Biochemist: A tryptophan lines the pocket of our target, a bacterial peptidyl-prolyl cis-trans isomerase. What are we fitting against it?

Structural biologist: A helical minibinder of 80 residues. All the structures are computed, and each outcome comes from comparing predicted interfaces rather than from measurement.

Biochemist: The target reads: MQELQVEKTQHGQGVQAEKGKMVRVHYVGMLQDGTKFDSSRDRGEPIEFPLGVGYVIPGWDQGIAQLRVGDHARLTIPPHLGYGAGGVPGAIPPNATLIFDVELVDVR

The starting binder reads: DLVEAVKRRLERIREYKGSPLLFNIVERVVRRYIRRGDLERLAEIMEEQVRIFRGLEGFTAEDMRVLERLMRLVVAAARQ

Backbone model:
């Protein structure tokens, strides 16, 4: 059984992420072979979304909820908590395990 | 130009509270295939992506209309 894995790689001292709050997250998304499919750092700004309400894949909602501002973490996301059997055409194959290196930048 | 038009349309989709993570990935794919000049393959990719988008929870009818217009624009550009 594949489960979400959350490895904190740097520890922050800021506000705990909380369901219903707006979060700002920097990320690099990769396939298991290391192929990058997206990065907020390439764009120079984090993405912003309401946490825990399904605006992002379930692996993000569950994983980022465990972080506080300043944390860096690696999320290993099984397909059923990611993009599933559909994937994302041209970027993520069907049934892919996803690796995200994330930084929780802000909670509002 | 087509790249900028596509980018502006994708940004509008994000304004309608679609999945910002997913839409960022889609924008990256669209830009890559436009730069390669492989517009027929891009059209195939976008058709499949629209099918996937229709299955997302929380995706409103308004979001779908914006996305469908964008997809038709990209497909039309691919057929020129």

The best design at any point is our template. Should changing the binder's Arg32 to Lys make it bind worse?

Structural biologist: No, it is predicted to bind better, and becomes the template. Arg32, in helix 2, hydrogen-bonds to the backbone of the target's Gly90, which the shorter lysine only grazes. The binder's Ile45 now meets Gly90, perhaps compensating, but the contacts don't clearly explain the gain.

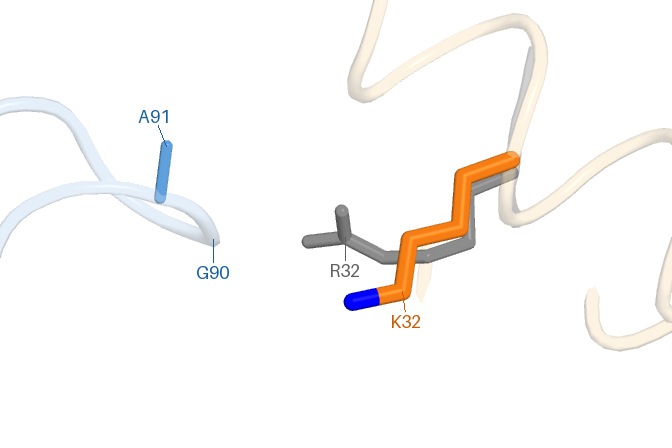
Arg32 to Lys near Gly90 and Ala91, with the old side chain gray, the new one orange and target residues blue. The close-ups each come from a single predicted structure, whose polar contacts are dashed; the text goes by what most predictions agree on, which may be fewer bonds.

Biochemist: Rate Pro20 to Leu together with Val26 to Tyr.

Structural biologist: Harmful, by prediction, so both are dropped. In helix 2, Pro20 rests on the target's Ile47 and Tyr55. Leucine instead meets Phe49 and Val56, with a backbone hydrogen bond to Tyr55. Val26 brushes the target's Val88, whereas tyrosine finds no steady partner. The binder's Gly18 gains a backbone bond to the target's Gly54, but Leu21 loses the target's Ile47. Neither change can be blamed alone.

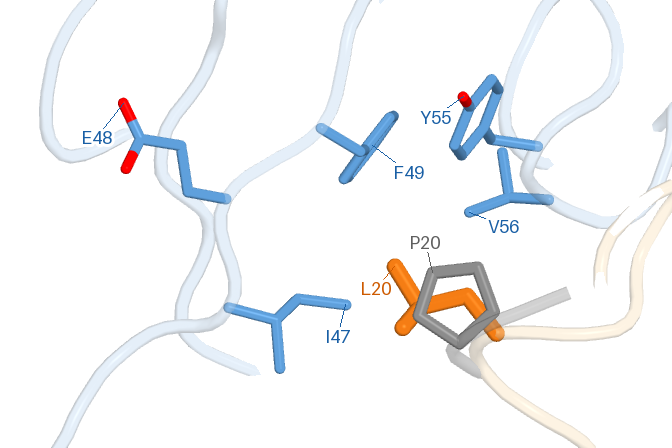
Pro20 to Leu beside the target's Ile47, Phe49, Tyr55 and Val56.

Biochemist: Ile45 to Asp: keep, cut or indifferent?

Structural biologist: Cut; predicted binding worsens sharply. Ile45, in helix 3, lies against the target's Pro89 and Gly90. With aspartate, the binder cannot be placed reliably. That loop probably wants nonpolar cover and offers nothing to offset a charge.

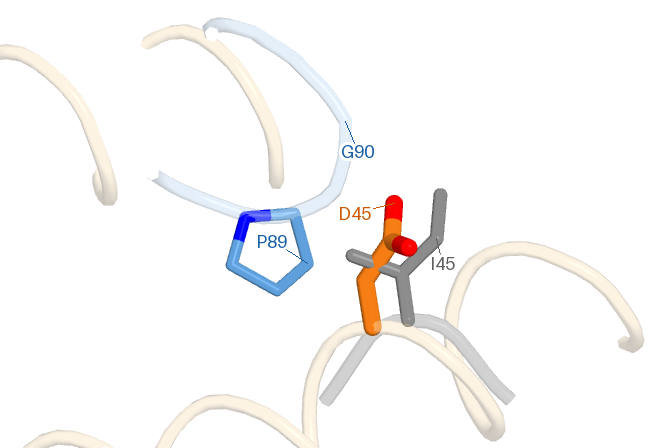
Ile45 to Asp by the target's Pro89 and Gly90.

Biochemist: Explain what Ile25 to Leu does.

Structural biologist: It greatly impairs modelled binding. Ile25, in helix 2, nestles among the target's Phe37, Asp38, Tyr83 and Val88, and leucine leaves the complex uncertain. The two are equal in size but branch at different carbons, so shape seems to matter here.

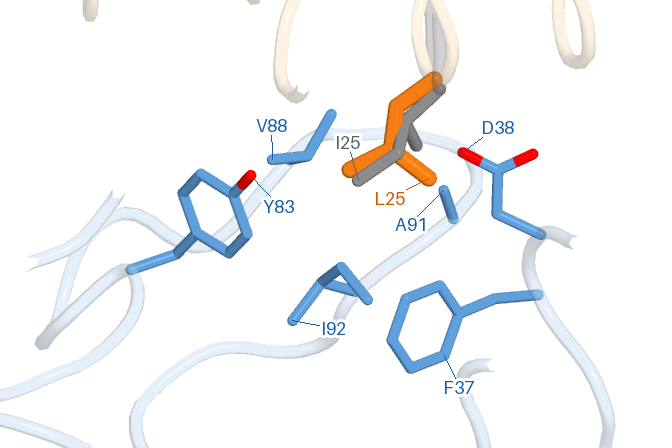
Ile25 to Leu among the target's Phe37, Asp38, Tyr83 and Val88.

Biochemist: Better or worse after Gly18 to Phe?

Structural biologist: Far better, the prediction says, and this is the new template. Gly18, in the loop before helix 2, only skims the target's Gly54, Tyr55 and Val56. Phenylalanine settles against Tyr55, plausibly burying surface that glycine cannot reach. The binder's Asn24 also gains a hydrogen bond to the target's Tyr27, Gln49 gains one to the backbone of its Pro89, and Arg28 meets its Phe37.

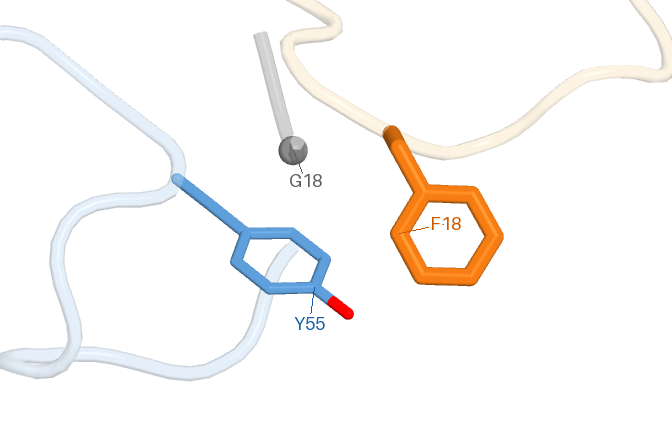
Gly18 to Phe next to the target's Tyr55.

Biochemist: What is expected from Ser19 to Ala?

Structural biologist: Probably much diminished binding. Either residue in this loop hardly reaches the target's Tyr55, yet the binder's Phe18 loses Tyr55 and its Phe53 loses the target's Val88. Serine's hydroxyl may help set the start of helix 2, though its target contacts don't explain the drop.

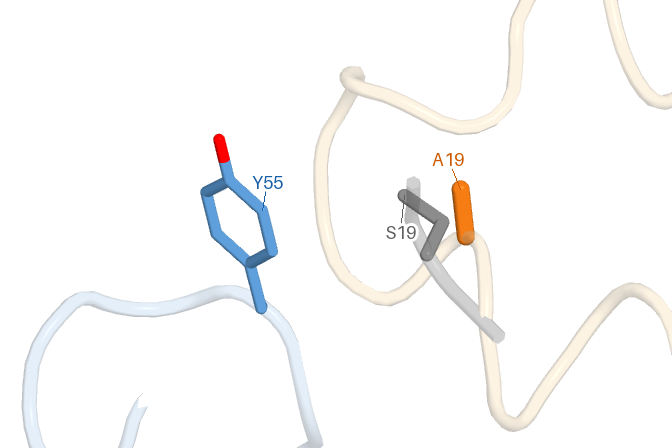
Ser19 to Ala near the target's Tyr55.

Biochemist: Should Phe18 to Val bind worse than the template?

Structural biologist: Yes, far worse in the prediction. Valine keeps no steady hold on the target's Tyr55, and the binder's Gln49 and Phe53 lose their Pro89 hydrogen bond and Val88 contact. A short, branched side chain apparently lacks the reach, however hydrophobic it is.

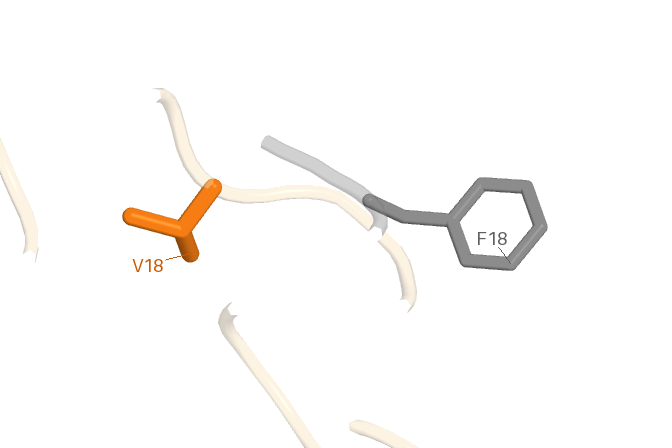
Phe18 to Val, with the old binder laid onto the new pose and no target residue close enough to draw.

Biochemist: How do you rate Phe53 to Pro?

Structural biologist: Very harmful, most likely. Phe53, in helix 3, leans on the target's Val88, while proline makes no lasting contact. Lacking a backbone NH, it may also distort the helix. The binder's Pro20, Arg28 and Gln49 lose interactions with the target's Tyr55, Phe37 and Pro89, respectively.

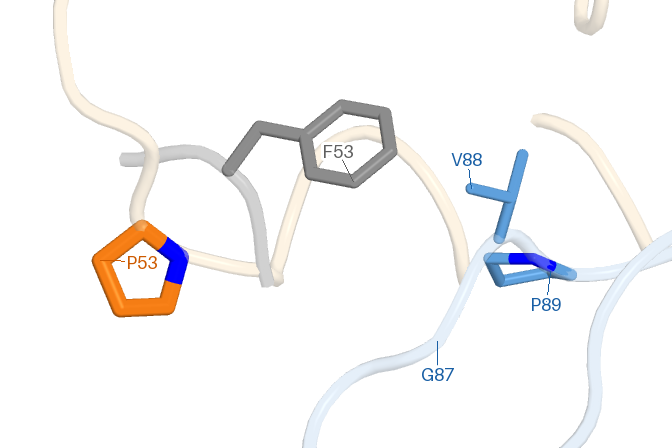
Phe53 to Pro by the target's Gly87, Val88 and Pro89.

Biochemist: Your call on Val29 to Ala?

Structural biologist: Cut; computed binding falls steeply. Val29, in helix 2, sits against the target's Gly90, whereas alanine scarcely reaches Gly90 or Ala91, presumably leaving a gap. The binder's Ile25 picks up the target's Ile92, but Phe18, Arg28 and Ile45 slip off its Tyr55, Phe37 and Pro89.

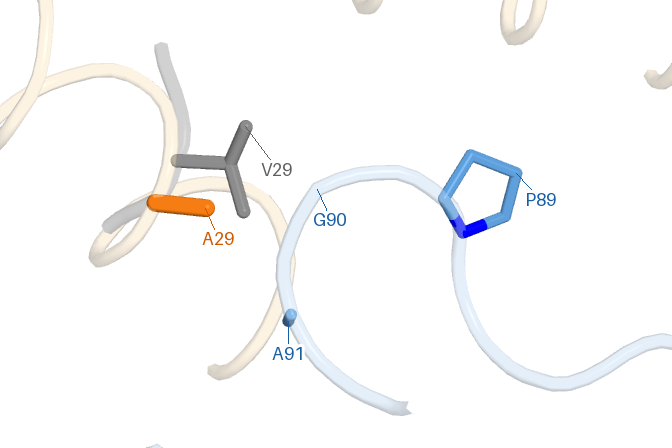
Val29 to Ala facing the target's Pro89, Gly90 and Ala91.

Biochemist: What does Leu21 to Ala do?

Structural biologist: It severely impairs predicted binding. From helix 2, Leu21 reaches into the pocket formed by the target's Tyr27, Ile47, Val56, Ile57, Trp60 and Phe100. Alanine yields no dependable complex, probably because a methyl group leaves that hydrophobic cavity largely empty.

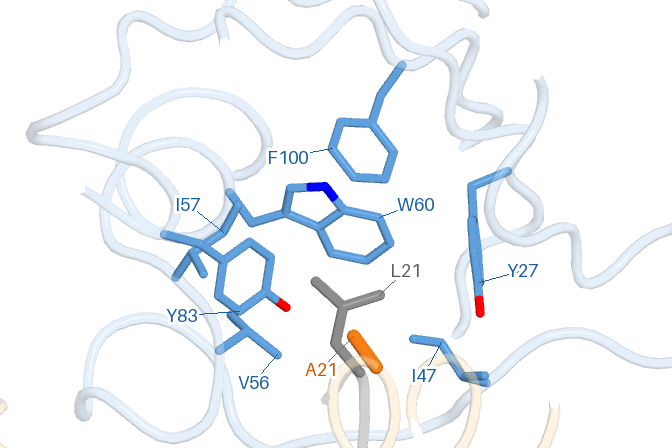
Leu21 to Ala amid the target's Tyr27, Ile47, Val56, Ile57, Trp60 and Phe100.

Biochemist: Would binding be better or worse after Phe53 to Trp?

Structural biologist: Much worse, according to the model. Tryptophan fails to keep phenylalanine's contact with the target's Val88. The binder's Ser19 gains a hydrogen bond to the backbone of the target's Tyr55, but Phe18 leaves that residue and Arg28 leaves the target's Phe37. Taken with proline, this suggests that phenylalanine's particular size and shape fit here.

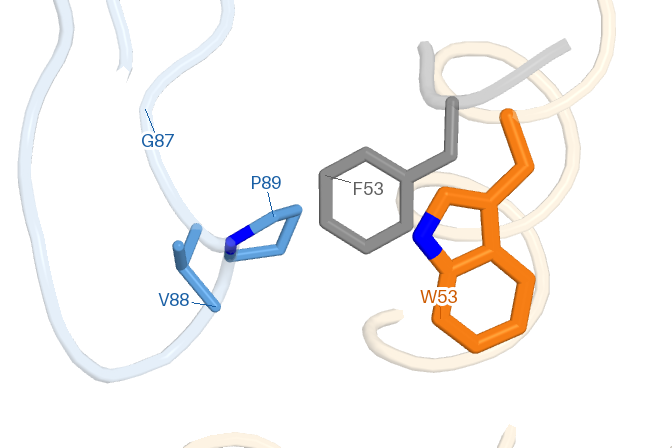
Phe53 to Trp beside the target's Gly87, Val88 and Pro89.

Biochemist: What is the expected outcome of Val29 to Tyr?

Structural biologist: Greatly diminished binding, probably. Valine's contact with the target's Gly90 gives way to a complex that cannot be modelled with confidence. I infer a tight space against the loop, underfilled by alanine and overcrowded by tyrosine.

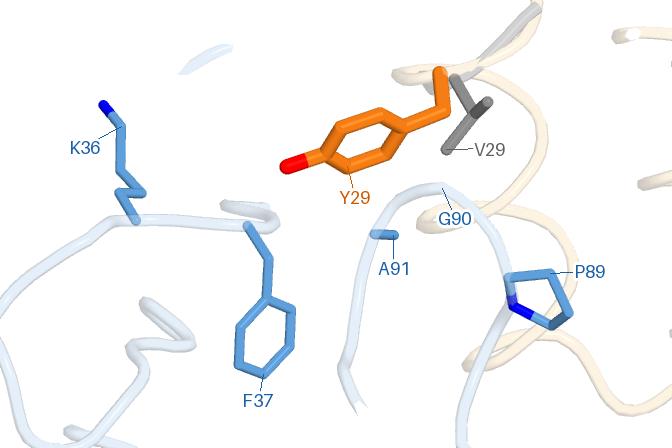
Val29 to Tyr near the target's Phe37, Pro89, Gly90 and Ala91.

Biochemist: Would Asn24 to Tyr bind worse than the template?

Structural biologist: Yes, it is predicted to be far worse. Asn24, in helix 2, hydrogen-bonds to the target's Tyr27 and rests against Arg43. Tyrosine keeps Arg43 and adds Ile47, but forfeits the bond. Although the binder's Ser19 bonds to the target's Tyr55 backbone, Phe18, Ile45 and Gln49 lose interactions with its Tyr55, Gly90 and Pro89. The bulky ring may shift the whole binder.

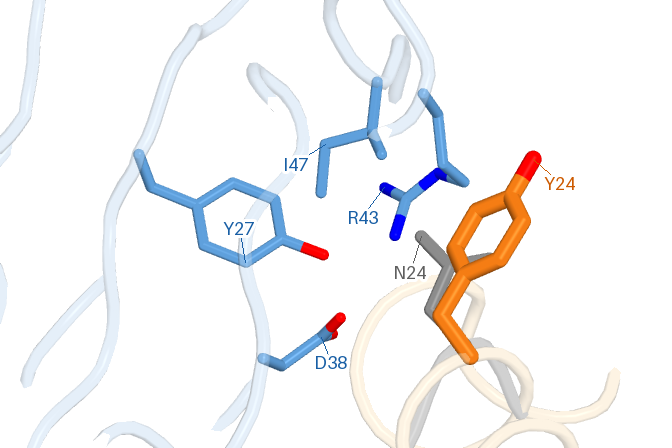
Asn24 to Tyr among the target's Tyr27, Asp38, Arg43 and Ile47.

Biochemist: Rate Lys32 to Arg combined with Met71 to Arg.

Structural biologist: Beneficial, the prediction says, so both enter the template. Lys32 has no steady partner by now, and arginine restores the hydrogen bond to the backbone of the target's Gly90. Position 71, in helix 4, has no steady target contact with either residue. The binder's Phe53 gains the target's Pro89, while Ile25 loses its Val88. Neither change can take sole credit, especially since lysine came out ahead at 32 earlier.

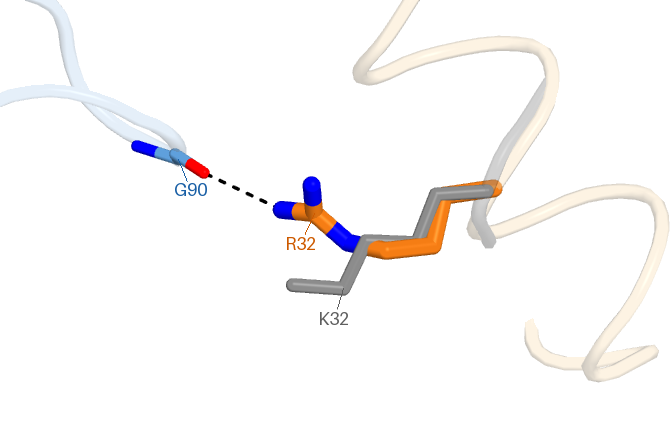
Lys32 to Arg near the target's Gly90.

Biochemist: Keep or cut Lys17 to Leu with Leu56 to Ile?

Structural biologist: Cut; modelled binding worsens greatly. Both sit in loops. Position 17 just brushes the target's Tyr55 either way, while Leu56 lies against its Tyr83 and isoleucine does not. The binder's Ile25 regains the target's Val88, but Leu21 loses Phe100 in the pocket. The altered branching at 56 could matter, though the two changes aren't separated.

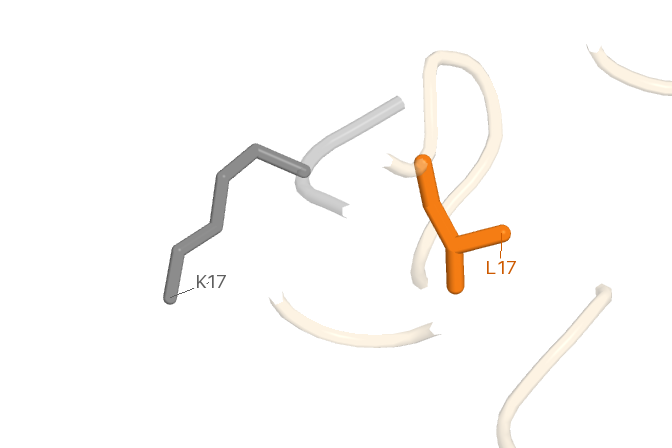
Lys17 to Leu, with no target residue close enough to draw.

Biochemist: Explain what Phe18 to Lys does.

Structural biologist: It leaves predicted binding about unchanged, and the template keeps Phe18. Lysine also lies against the target's Tyr55, presumably through its long hydrocarbon stem. Set beside glycine and valine, it suggests that reach matters more than aromaticity.

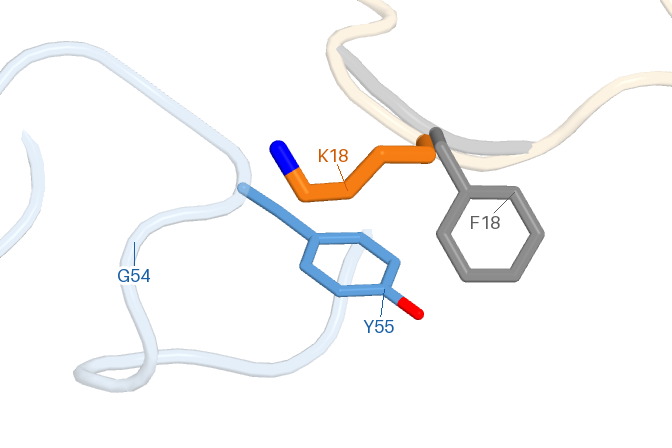
Phe18 to Lys beside the target's Gly54 and Tyr55.

Biochemist: Which design comes out best overall?

Structural biologist: The one carrying Gly18 to Phe and Met71 to Arg, with Arg32 back as it began. It is predicted to bind far better than the start, and its interface is modelled with confidence.

Its sequence is: DLVEAVKRRLERIREYKFSPLLFNIVERVVRRYIRRGDLERLAEIMEEQVRIFRGLEGFTAEDMRVLERLRRLVVAAARQ

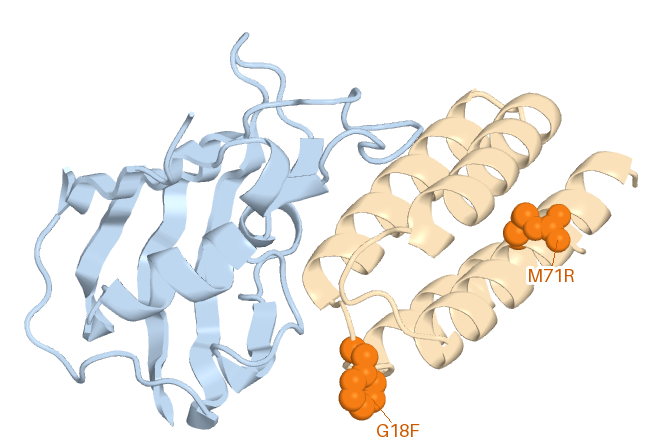
The final complex, with the target pale blue, the binder pale orange and side chains that differ from the start as orange spheres.

Biochemist: So what does this target want from a binder?

Structural biologist: The predictions favor a closely fitted, mostly hydrophobic face. On helix 2, that means Leu21 filling the target's Trp60 pocket, beta-branched Ile25 against its Phe37 and Tyr83, and compact Val29 against its Gly90. On helix 3, Ile45 and Phe53 cover the target's loop from Val88 to Gly90. At the binder's position 18, a long side chain, phenylalanine or lysine, should reach the target's Tyr55. Small, polar Asn24 suits the target's Tyr27, Ser19 is worth retaining, and the choice between arginine and lysine at 32 remains open.

The predictions argue against shrinking the binder's positions 18, 21 or 29, putting bulky rings at 24 or 29, placing a negative charge at 45, and using proline or tryptophan at 53. Even leucine for isoleucine at 25 is disfavored, so the side chains likely need the right shape as well as the right chemistry.